A binder for this site on the DUF6265 family protein from Brevundimonas faces a mixed surface. Its strands and loops place aromatic and aliphatic side chains among arginines and acids, so covering the nonpolar parts risks burying a charge without a partner. All structures and binding outcomes here are computed, not measured in an assay.

Target sequence: MLISFLAVAQVATSPVPSDLDWLAGYWLSCDNGREVAEYWSDARGGVLFNTTVNLRGDRVASERTMMAMVEGRLSFVYEPTGPNVVFPMTGLEGRRAVFENAENDFPQRVIYSRDGDVLTGRIEGTIDGQPQAMEWVYQSAELNARCPES

Starting antibody Fv: VH: QVQLVQSGAEVKKPGSSVKVSCKASGGTSSNFAISWVRQAPGQGLEWMGGIDTFFGVTNYAQKFQGRVTITADESTSTAYMELSSLRSEDTAVYYCARIKIPEYARGRPSRAYLDIWGQGTTVTVSS VL: QSALTQPASVSASPGQSITISCTGTSSDSGRMPYISWYQQHPGKAPKLLIFDVDKRASGVSHRFSGSKSGNTASLTISGLQAEDEADYYCSSHLYIVYQVFGTGTKVTVL

This is the structural model for those sequences.
């Protein structure tokens, strides 16, 4: 009730970075020798910082993202080596946050949701006129935990 | 220098299936990414699907969804493309090509490209 | 079915320059983020020429150059030579492995 009231569009409260503090933690996904880990800070100076690391064998890939206020709107921000890509929030219900950028070729939507110790990250959009989606399911883990046998 | 070597030509009847292999030689990693592209006689290049073992991603062109299965065996550095319910219009040369992915980019379009191509596999579907 | 449209053919005499266009449709949101170009001689597999819009692959002549403006990428072949007679395809990767090819352009050297 209280969280639903805060999410109602006619209330003058807008989502703030600390509304996403449920993202904070170390999130680990283990699948057939692939390890994906997401580190999320809590809100620090109005920003939640993320590093995502993919490991398989002796190869690594990483990316940096954040949740930050951009032009007055709480946003998911992807920090590639070039200009940032910004996805403003379009919905927050409990522990489900939706961020959108219709101008991006793919994805146009980023979704984070949490149920207990399970975090789900999902990207969605249209490629060549057809809907496409990709999803990662993580368990909460001790900081720097590794997948078994990795 | 990496080479992609494909399995030999096939002649198939309508309604059957074909499975084409694509073996990478000269590579060192158990991780690789392969695109499958076909070309009907006198026609252009048509993307069918691709697989990347590092990110664990497989995608298919919508036209082939439900008829194509792309897999990989990292221990032999071999990718496979299987096309079922063959029709005469599936007669084509089938290419595999290595996908080079300069960086992981979840939130933006890929800078990937096809740097190495297999020699092609001719599949003829006739009754 | 392809989202990338190319002219069917282009011809010119040796020594001239030609430009091949590659245009996305509105279904691609009107932009092509990173274009690659491929050359295919008759009976041969395609070969990479240009990646990341304007970067030449190793061993590719400086006569080949790429550019992009808005929803259109271009391949320019300067100083046209007989061996440039081939089919040319643009391609875009939308993420990781998902890609699309252009309709292809046959280049004829007169």
């Amino acid at each position: 009730m209280l969280i639903s009231f805060l999410a109602v569009a006619q209330v003058a409260t807008s989502p703030v970075p600390s509304d996403l503090d449920w993202l904070a933690g170390y999130w680990l996904s283990c699948d057939n020798g692939r390890e994906v880990a997401e580190y999320w800070s809590d809100a620090r100076g109005g920003v939640l910082f993320n590093t995502t690391v993919n490991l398989r064998g002796d190869r690594v890939a990483s990316e940096r993202t954040m949740m930050a206020m951009v032009e007055g709107r709480l946003s998911f921000v992807y920090e590639p080596t070039g200009p940032n890509v910004v996805f403003p929030m379009t919905g927050l219900e409990g522990r489900r946050a939706v961020f959108e950028n219709a101008e991006n070729d793919f994805p146009q939507r980023v979704i984070y949701s949490r149920d207990g110790d399970v975090l789900t990250g999902r990207i969605e959009g249209t490629i060549d006129g057809q809907p496409q989606a990709m999803e990662w399911v993580y368990q909460s883990a001790e900081l720097n935990a590794r997948c078994p046998e990795s | 220098q990496v080479q992609l070597v494909q399995s030999g030509a096939e002649v198939k009847k309508p309604g059957s299936s074909v499975k084409v292999s694509c073996k990478a030689s000269g590579g060192t990693s158990s991780n690789f990414a392969i695109s499958w592209v076909r070309q009907a006689p006198g026609q252009g290049l048509e993307w069918m699907g691709g697989i990347d073992t590092f990110f664990g991603v497989t995608n298919y062109a919508q036209k082939f969804q439900g008829r194509v299965t792309i897999t990989a065996d990292e221990s032999t550095s071999t990718a496979y493309m299987e096309l079922s319910s063959l029709r005469s219009e599936d007669t084509a040369v089938y290419y595999c090509a290595r996908i080079k992915i300069p960086e992981y980019a979840r939130g933006r379009p890929s800078r990937a490209y096809l740097d190495i191509w297999g020699q092609g596999t001719t599949v003829t579907v006739s009754s | 079915q392809s989202a990338l449209t190319q002219p069917a053919s282009v011809s010119a005499s040796p020594g001239q320059s030609i430009t091949i266009s590659c245009t996305g449709t509105s279904s691609d949101s009107g932009r092509m983020p990173y274009i690659s170009w491929y050359q295919q001689h008759p009976g041969k597999a395609p070969k990479l020429l240009i990646f990341d819009v304007d970067k030449r692959a190793s061993g590719v002549s400086h006569r080949f150059s790429g550019s992009k403006s808005g929803n259109t990428a271009s391949l320019t072949i300067s100083g046209l030579q007989a061996e440039d007679e081939a089919d040319y395809y643009c391609s875009s990767h939308l993420y990781i492995v998902y890609q699309v090819f252009g309709t292809g352009t046959k280049v004829t050297v007169l």

Binder residues are marked HC (heavy chain) or LC (light chain), and unmarked residues belong to the target. Numbering is sequential along each chain. Each variant is built on, and compared with, the working design, the best one so far.

## Variant 1: two aromatics to amides

HC Phe54 goes to Gln and HC Tyr104 to Asn. The phenylalanine lies against Asn54, Arg56, Arg59, Val60 and Ala61, while the tyrosine touches Glu63 and bonds through its backbone to Tyr78. Predicted binding is greatly reduced. No reliable complex emerges, so lost aromatic packing is only a plausible cause.

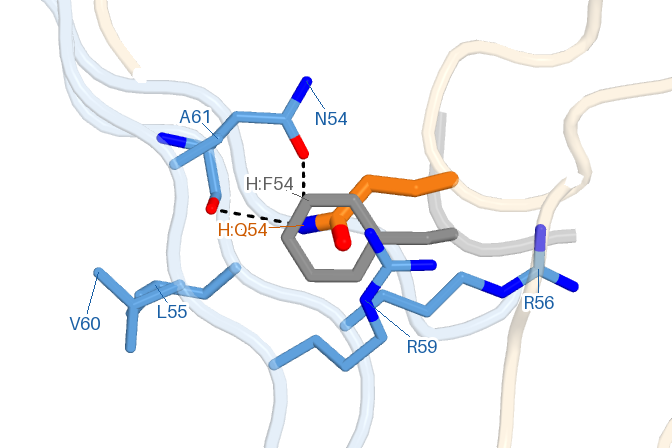
HC Phe54 to Gln near target Asn54, Arg56 and Arg59, with the old side chain gray, the new one orange and target residues blue. Dashes in these pictures mark polar contacts in a single prediction; the description keeps to bonds found in a majority of the models.

## Variant 2: a hydroxyl and a charge

HC Phe54 goes to Tyr, and LC Tyr95, which rests on Phe106 and Met134, to Arg. The pair is predicted to be very harmful. Again the placement is uncertain, but either a hydroxyl in a close fit or a charge against nonpolar residues could be costly.

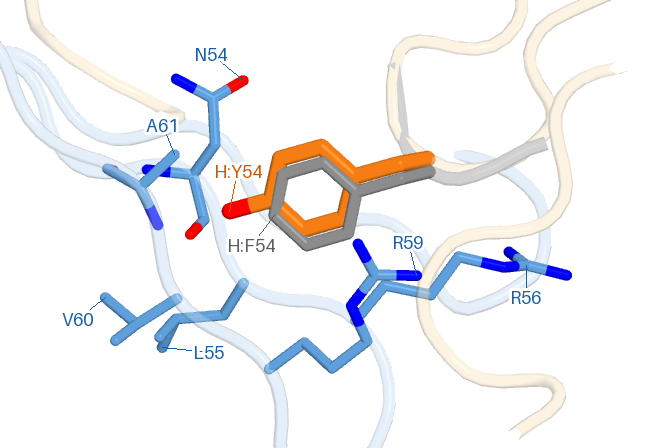
HC Phe54 to Tyr, laid onto the earlier pose near target Asn54, Arg56 and Arg59.

## Variant 3: HC 104 and 107

HC Tyr104, beside Glu63, goes to Asn. HC Gly107, whose backbone bonds to target Asn104, goes to Tyr. Predicted binding is greatly improved, and this becomes the working design.

HC Tyr107 keeps the backbone bond and settles among Thr65, Phe76, Tyr78, Phe87, Val110 and Ile123. HC Asn104 adds packing on Ala61 and a bond to the Ser62 backbone. Filling a largely hydrophobic pocket that glycine left empty probably matters most, although neither change is tested alone.

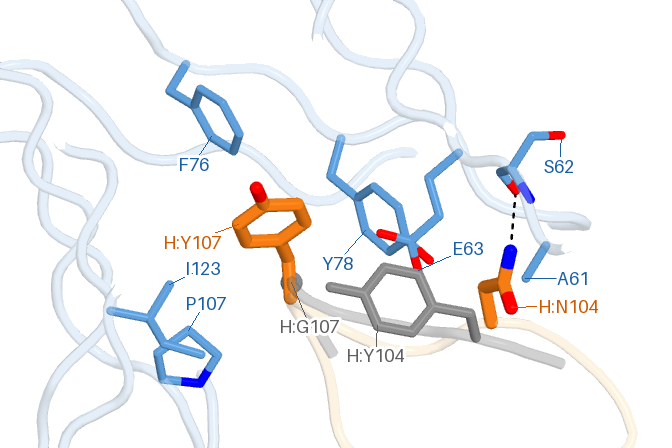
HC Gly107 to Tyr and HC Tyr104 to Asn, with target Glu63, Phe76, Tyr78 and Ile123.

## Variant 4: two arginines

HC Arg108, which lies on Tyr78 and Pro80 and bonds to the Thr81 backbone, goes to Tyr. LC Arg31, paired with Asp105 and bonded to the Glu103 backbone, goes to Lys. The variant comes out behind in the prediction. The tyrosine packs on Tyr78 and Val85, and the lysine still touches Asp105, but both arginines' polar links disappear, which may explain the loss.

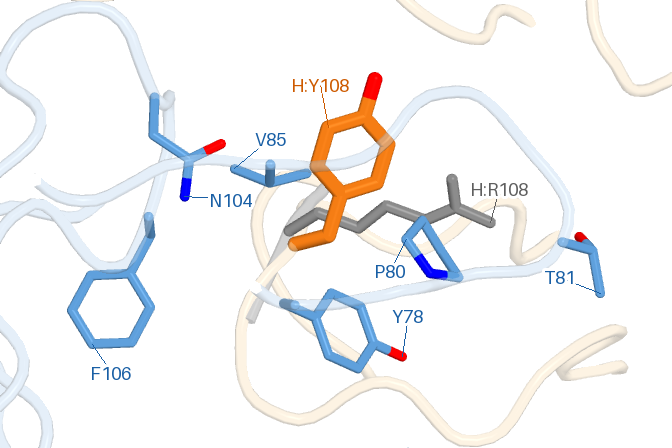
HC Arg108 to Tyr beside target Tyr78, Pro80, Thr81 and Val85.

## Variant 5: branched side chains

HC Phe54, spanning Asn54 to Ala61, goes to Ile, and HC Arg108, on Tyr78 and Pro80, to Val. The calculation disfavors the pair. Isoleucine misses Val60 and Ala61, and valine gives up Pro80 and the Thr81 bond while touching Val85. Hydrophobicity apparently cannot replace reach.

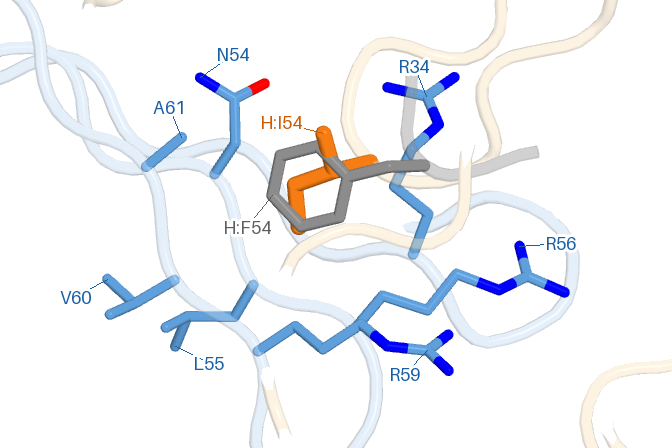
HC Phe54 to Ile, with target Arg56, Arg59, Val60 and Ala61.

## Variant 6: charges in the third LC loop

LC Leu94 goes to Glu and LC Tyr98 to Arg. Both original residues touch Ile127, and the tyrosine also meets Asp128. These changes are expected to reduce affinity. The glutamate sits near Asp128, where repulsion is likely, and the arginine stays on Ile127 without forming a salt bridge.

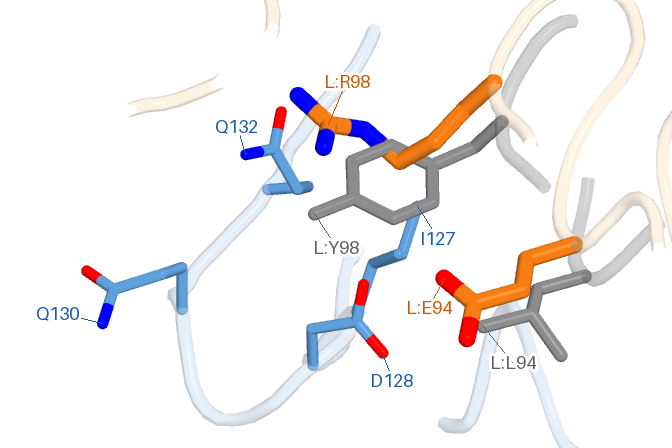
LC Leu94 to Glu and LC Tyr98 to Arg near target Ile127 and Asp128.

## Variant 7: HC 104 and 106

HC Asn104, against Ala61 and Glu63, goes to Trp. HC Arg106, which pairs with Glu38 and Glu63, bonds to Asn54 and rests on Trp136, goes to His. Predicted binding is essentially unchanged, and the working design stays. Histidine loses the salt bridges but packs on Glu63 and Trp136, while the new tryptophan extends to Thr52 and Asn54. The added packing may offset the lost charge pairing.

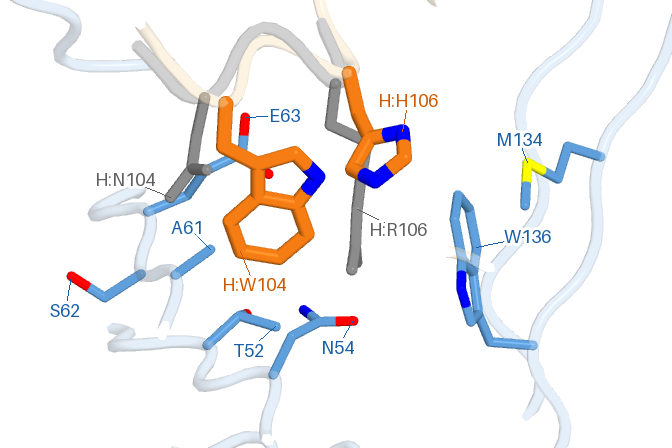
HC Arg106 to His and HC Asn104 to Trp, with target Thr52, Asn54, Glu63 and Trp136.

## Variant 8: LC 30 and 95

LC Gly30, which has no lasting target contact, goes to Ser. LC Tyr95, now against Phe106, Ile123, Ile127 and Met134, goes to Trp. The pair is predicted to be helpful and is carried forward. Tryptophan keeps those neighbors and adds Gln132. Its broader ring probably covers this nonpolar patch better, though the serine, still out of contact, could help indirectly.

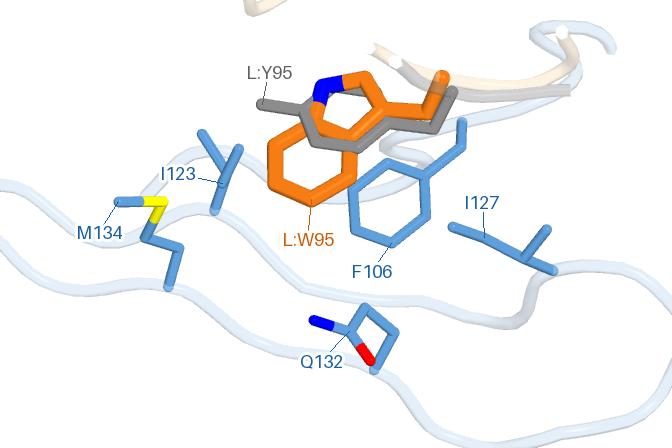
LC Tyr95 to Trp among target Phe106, Ile123, Ile127, Gln132 and Met134.

## Variant 9: HC 56 and 101

HC Gly56, grazing Arg34 and Met134, goes to Asp, and HC Ile101, grazing Arg59, to Tyr. The variant falls far behind in the prediction. Aspartate only brushes Arg34 and Arg56, tyrosine finds no stable partner, and the backbone bond from HC Thr53 to Arg34 vanishes. The loop may need glycine's conformational freedom.

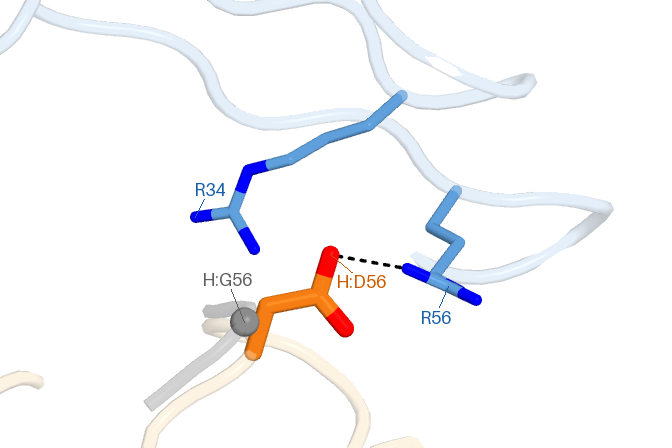
HC Gly56 to Asp near target Arg34 and Arg56.

## Variant 10: HC 111 and LC 94

HC Arg111, bonded to the Thr81 backbone, goes to Asn, and LC Leu94, on Ile127, to Met. Together they are predicted to be harmless, but are not adopted. Asparagine loses contact, while methionine keeps Ile127 and reaches Asp128. The lost bond is either minor or compensated.

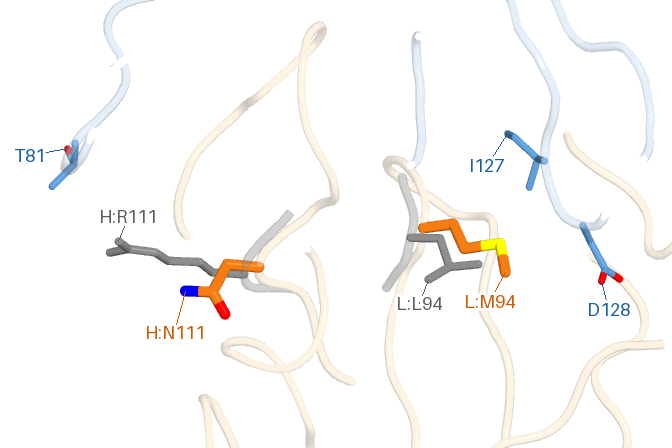
LC Leu94 to Met and HC Arg111 to Asn, with target Thr81, Ile127 and Asp128.

## Variant 11: HC 106 and LC 98

HC Arg106, engaging Glu63 and Trp136, goes to His, and LC Tyr98, on Ile127 and Asp128, to Val. This is expected to reduce affinity sharply. The binder shifts, histidine merely skims Glu79, valine keeps only Ile127, and HC Tyr107 leaves Phe76 and Phe87. Histidine was tolerated alongside HC Trp104, so the missing compensation or the smaller LC residue may be responsible.

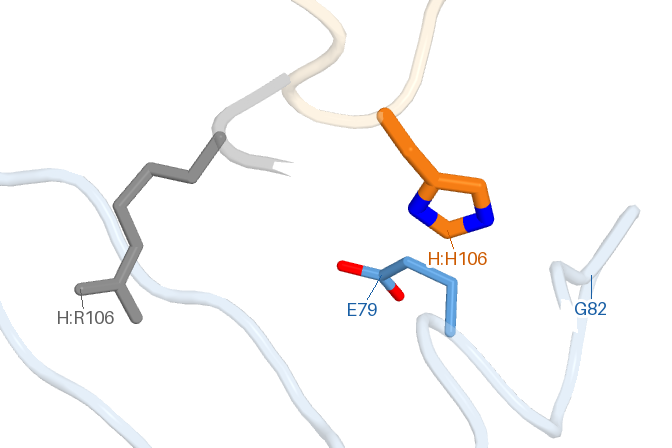
HC Arg106 to His near target Glu79 and Gly82, with the old binder laid onto the new pose.

## Variant 12: HC 54 and 57

HC Phe54, whose neighbors include Arg56, Arg59 and Ala61, goes to Leu, and HC Val57, on Met134, to Ala. Predicted binding is reduced. Leucine loses Ala61, alanine scarcely reaches Met134, and neighboring hydrogen bonds to Arg56 disappear. The smaller side chains probably loosen the loop's fit.

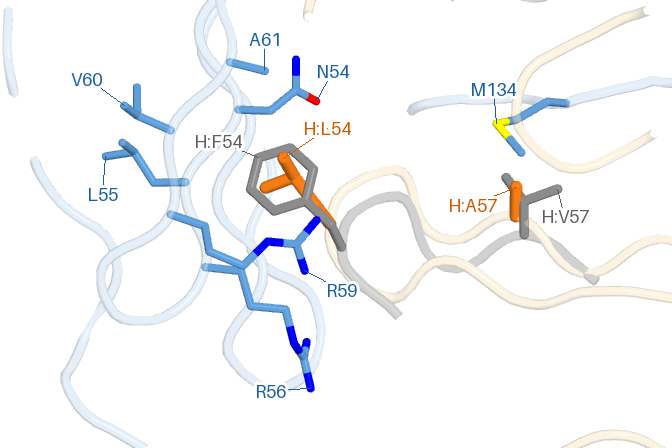
HC Phe54 to Leu and HC Val57 to Ala, with target Arg56, Arg59, Ala61 and Met134.

## Variant 13: around Asp105

HC Pro109, resting on Asp105, goes to Leu, and LC Asp28, just touching it, to Glu. The variant is disfavored by the calculation. Leucine keeps its contact and adds a backbone bond, but glutamate approaches Asp128. Repulsion, or the loss of proline's rigidity, may outweigh the gain.

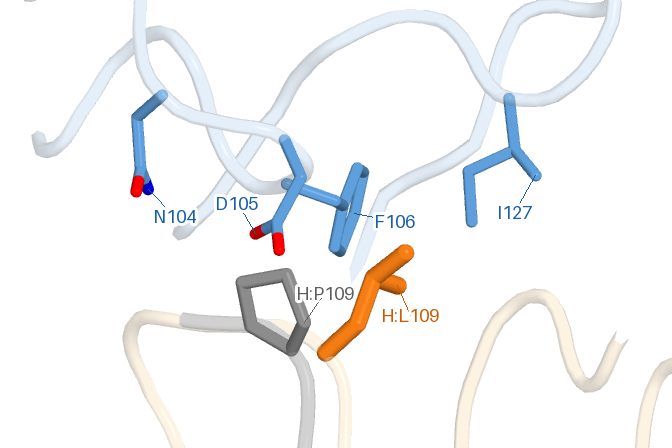
HC Pro109 to Leu beside target Asp105 and Phe106.

## Variant 14: two isoleucines

HC Phe54, spread across Asn54 to Ala61, and HC Gly56, near Arg34 and Met134, both go to Ile. The pair is predicted to be severely harmful. HC Ile54 packs only on Arg59, while HC Ile56 presses on Arg34 and Arg56. As in variant 9, the HC Thr53 bond to Arg34 is lost, suggesting a distorted loop.

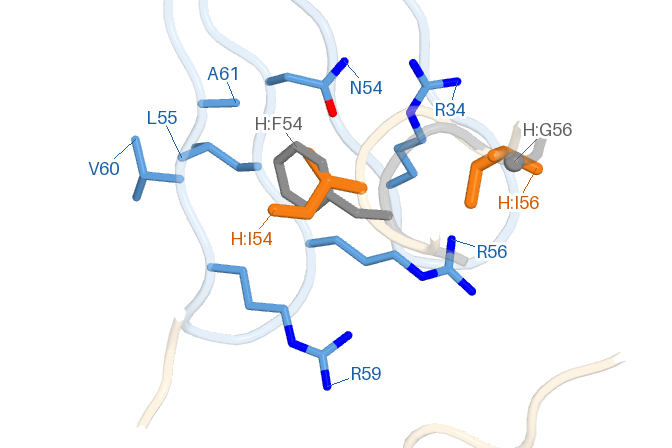
HC Phe54 to Ile and HC Gly56 to Ile, with target Arg34, Arg56 and Arg59.

## Variant 15: HC 105 and 106

HC Ala105, lightly touching Glu63 and Tyr78, goes to Gly, and HC Arg106, paired with Glu63, to Ile. Predicted binding drops steeply. The binder moves, both new residues make only glancing contacts, and HC Tyr107 loses its packing on Phe76 and Tyr78. A more flexible loop without its salt bridge may seat poorly.

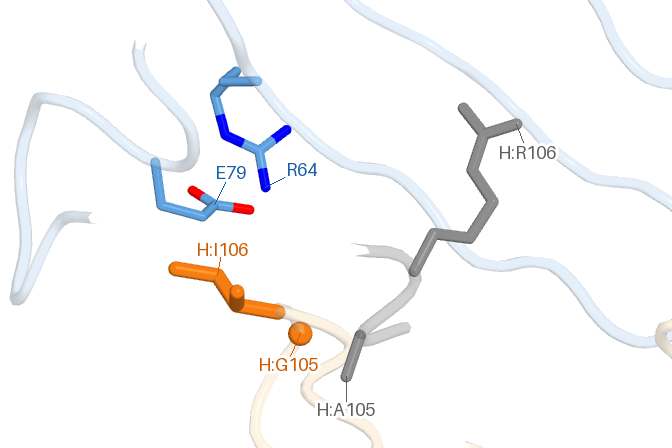
HC Arg106 to Ile and HC Ala105 to Gly near target Arg64 and Glu79, with the old binder laid onto the new pose.

## Variant 16: HC 104 and 105

HC Asn104, contacting Ala61, Glu63 and Tyr78, returns to Tyr, and HC Ala105, grazing Glu63 and Tyr78, goes to Ser. The changes are expected to enhance affinity and are kept. Serine packs on Tyr78 and hydrogen bonds to it, while HC Tyr104 makes only light contact. The small hydroxyl is the likelier contributor, though it is not isolated.

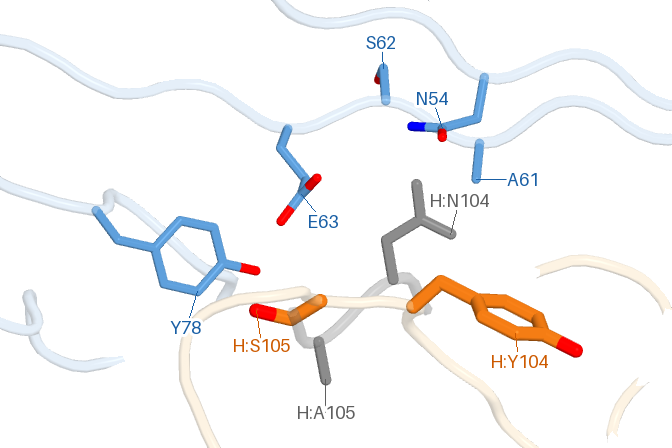
HC Asn104 to Tyr and HC Ala105 to Ser, with target Ala61, Glu63 and Tyr78.

## What the target asks of a binder

Variant 16 is the best design overall, far ahead of the start in the prediction and with a confidently modelled interface. It differs by HC Ser105, HC Tyr107, LC Ser30 and LC Trp95.

Final sequence: VH: QVQLVQSGAEVKKPGSSVKVSCKASGGTSSNFAISWVRQAPGQGLEWMGGIDTFFGVTNYAQKFQGRVTITADESTSTAYMELSSLRSEDTAVYYCARIKIPEYSRYRPSRAYLDIWGQGTTVTVSS VL: QSALTQPASVSASPGQSITISCTGTSSDSSRMPYISWYQQHPGKAPKLLIFDVDKRASGVSHRFSGSKSGNTASLTISGLQAEDEADYYCSSHLWIVYQVFGTGTKVTVL

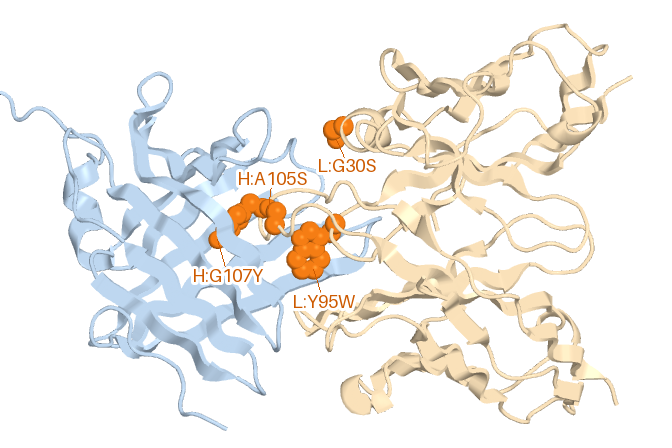
The final complex, with the target pale blue, the binder pale orange and side chains that differ from the start as orange spheres.

The predictions favor aromatic packing at three places: HC Tyr107 in the pocket lined by Phe76, Tyr78 and Phe87, LC Trp95 against Phe106 and Ile127, and HC Phe54 between Asn54 and Ala61. Around these, they favor HC Arg106 paired with Glu63, HC Ser105 bonded to Tyr78, long arginines at HC 108 and LC 31, and uncharged residues at LC 94 and 98 against Ile127. HC 104 accepts varied side chains.

The calculations disfavor variants that replace HC Phe54, add a side chain at HC Gly56, or bring acids near Asp128. Because the changes came in pairs, these preferences for individual positions remain inferences.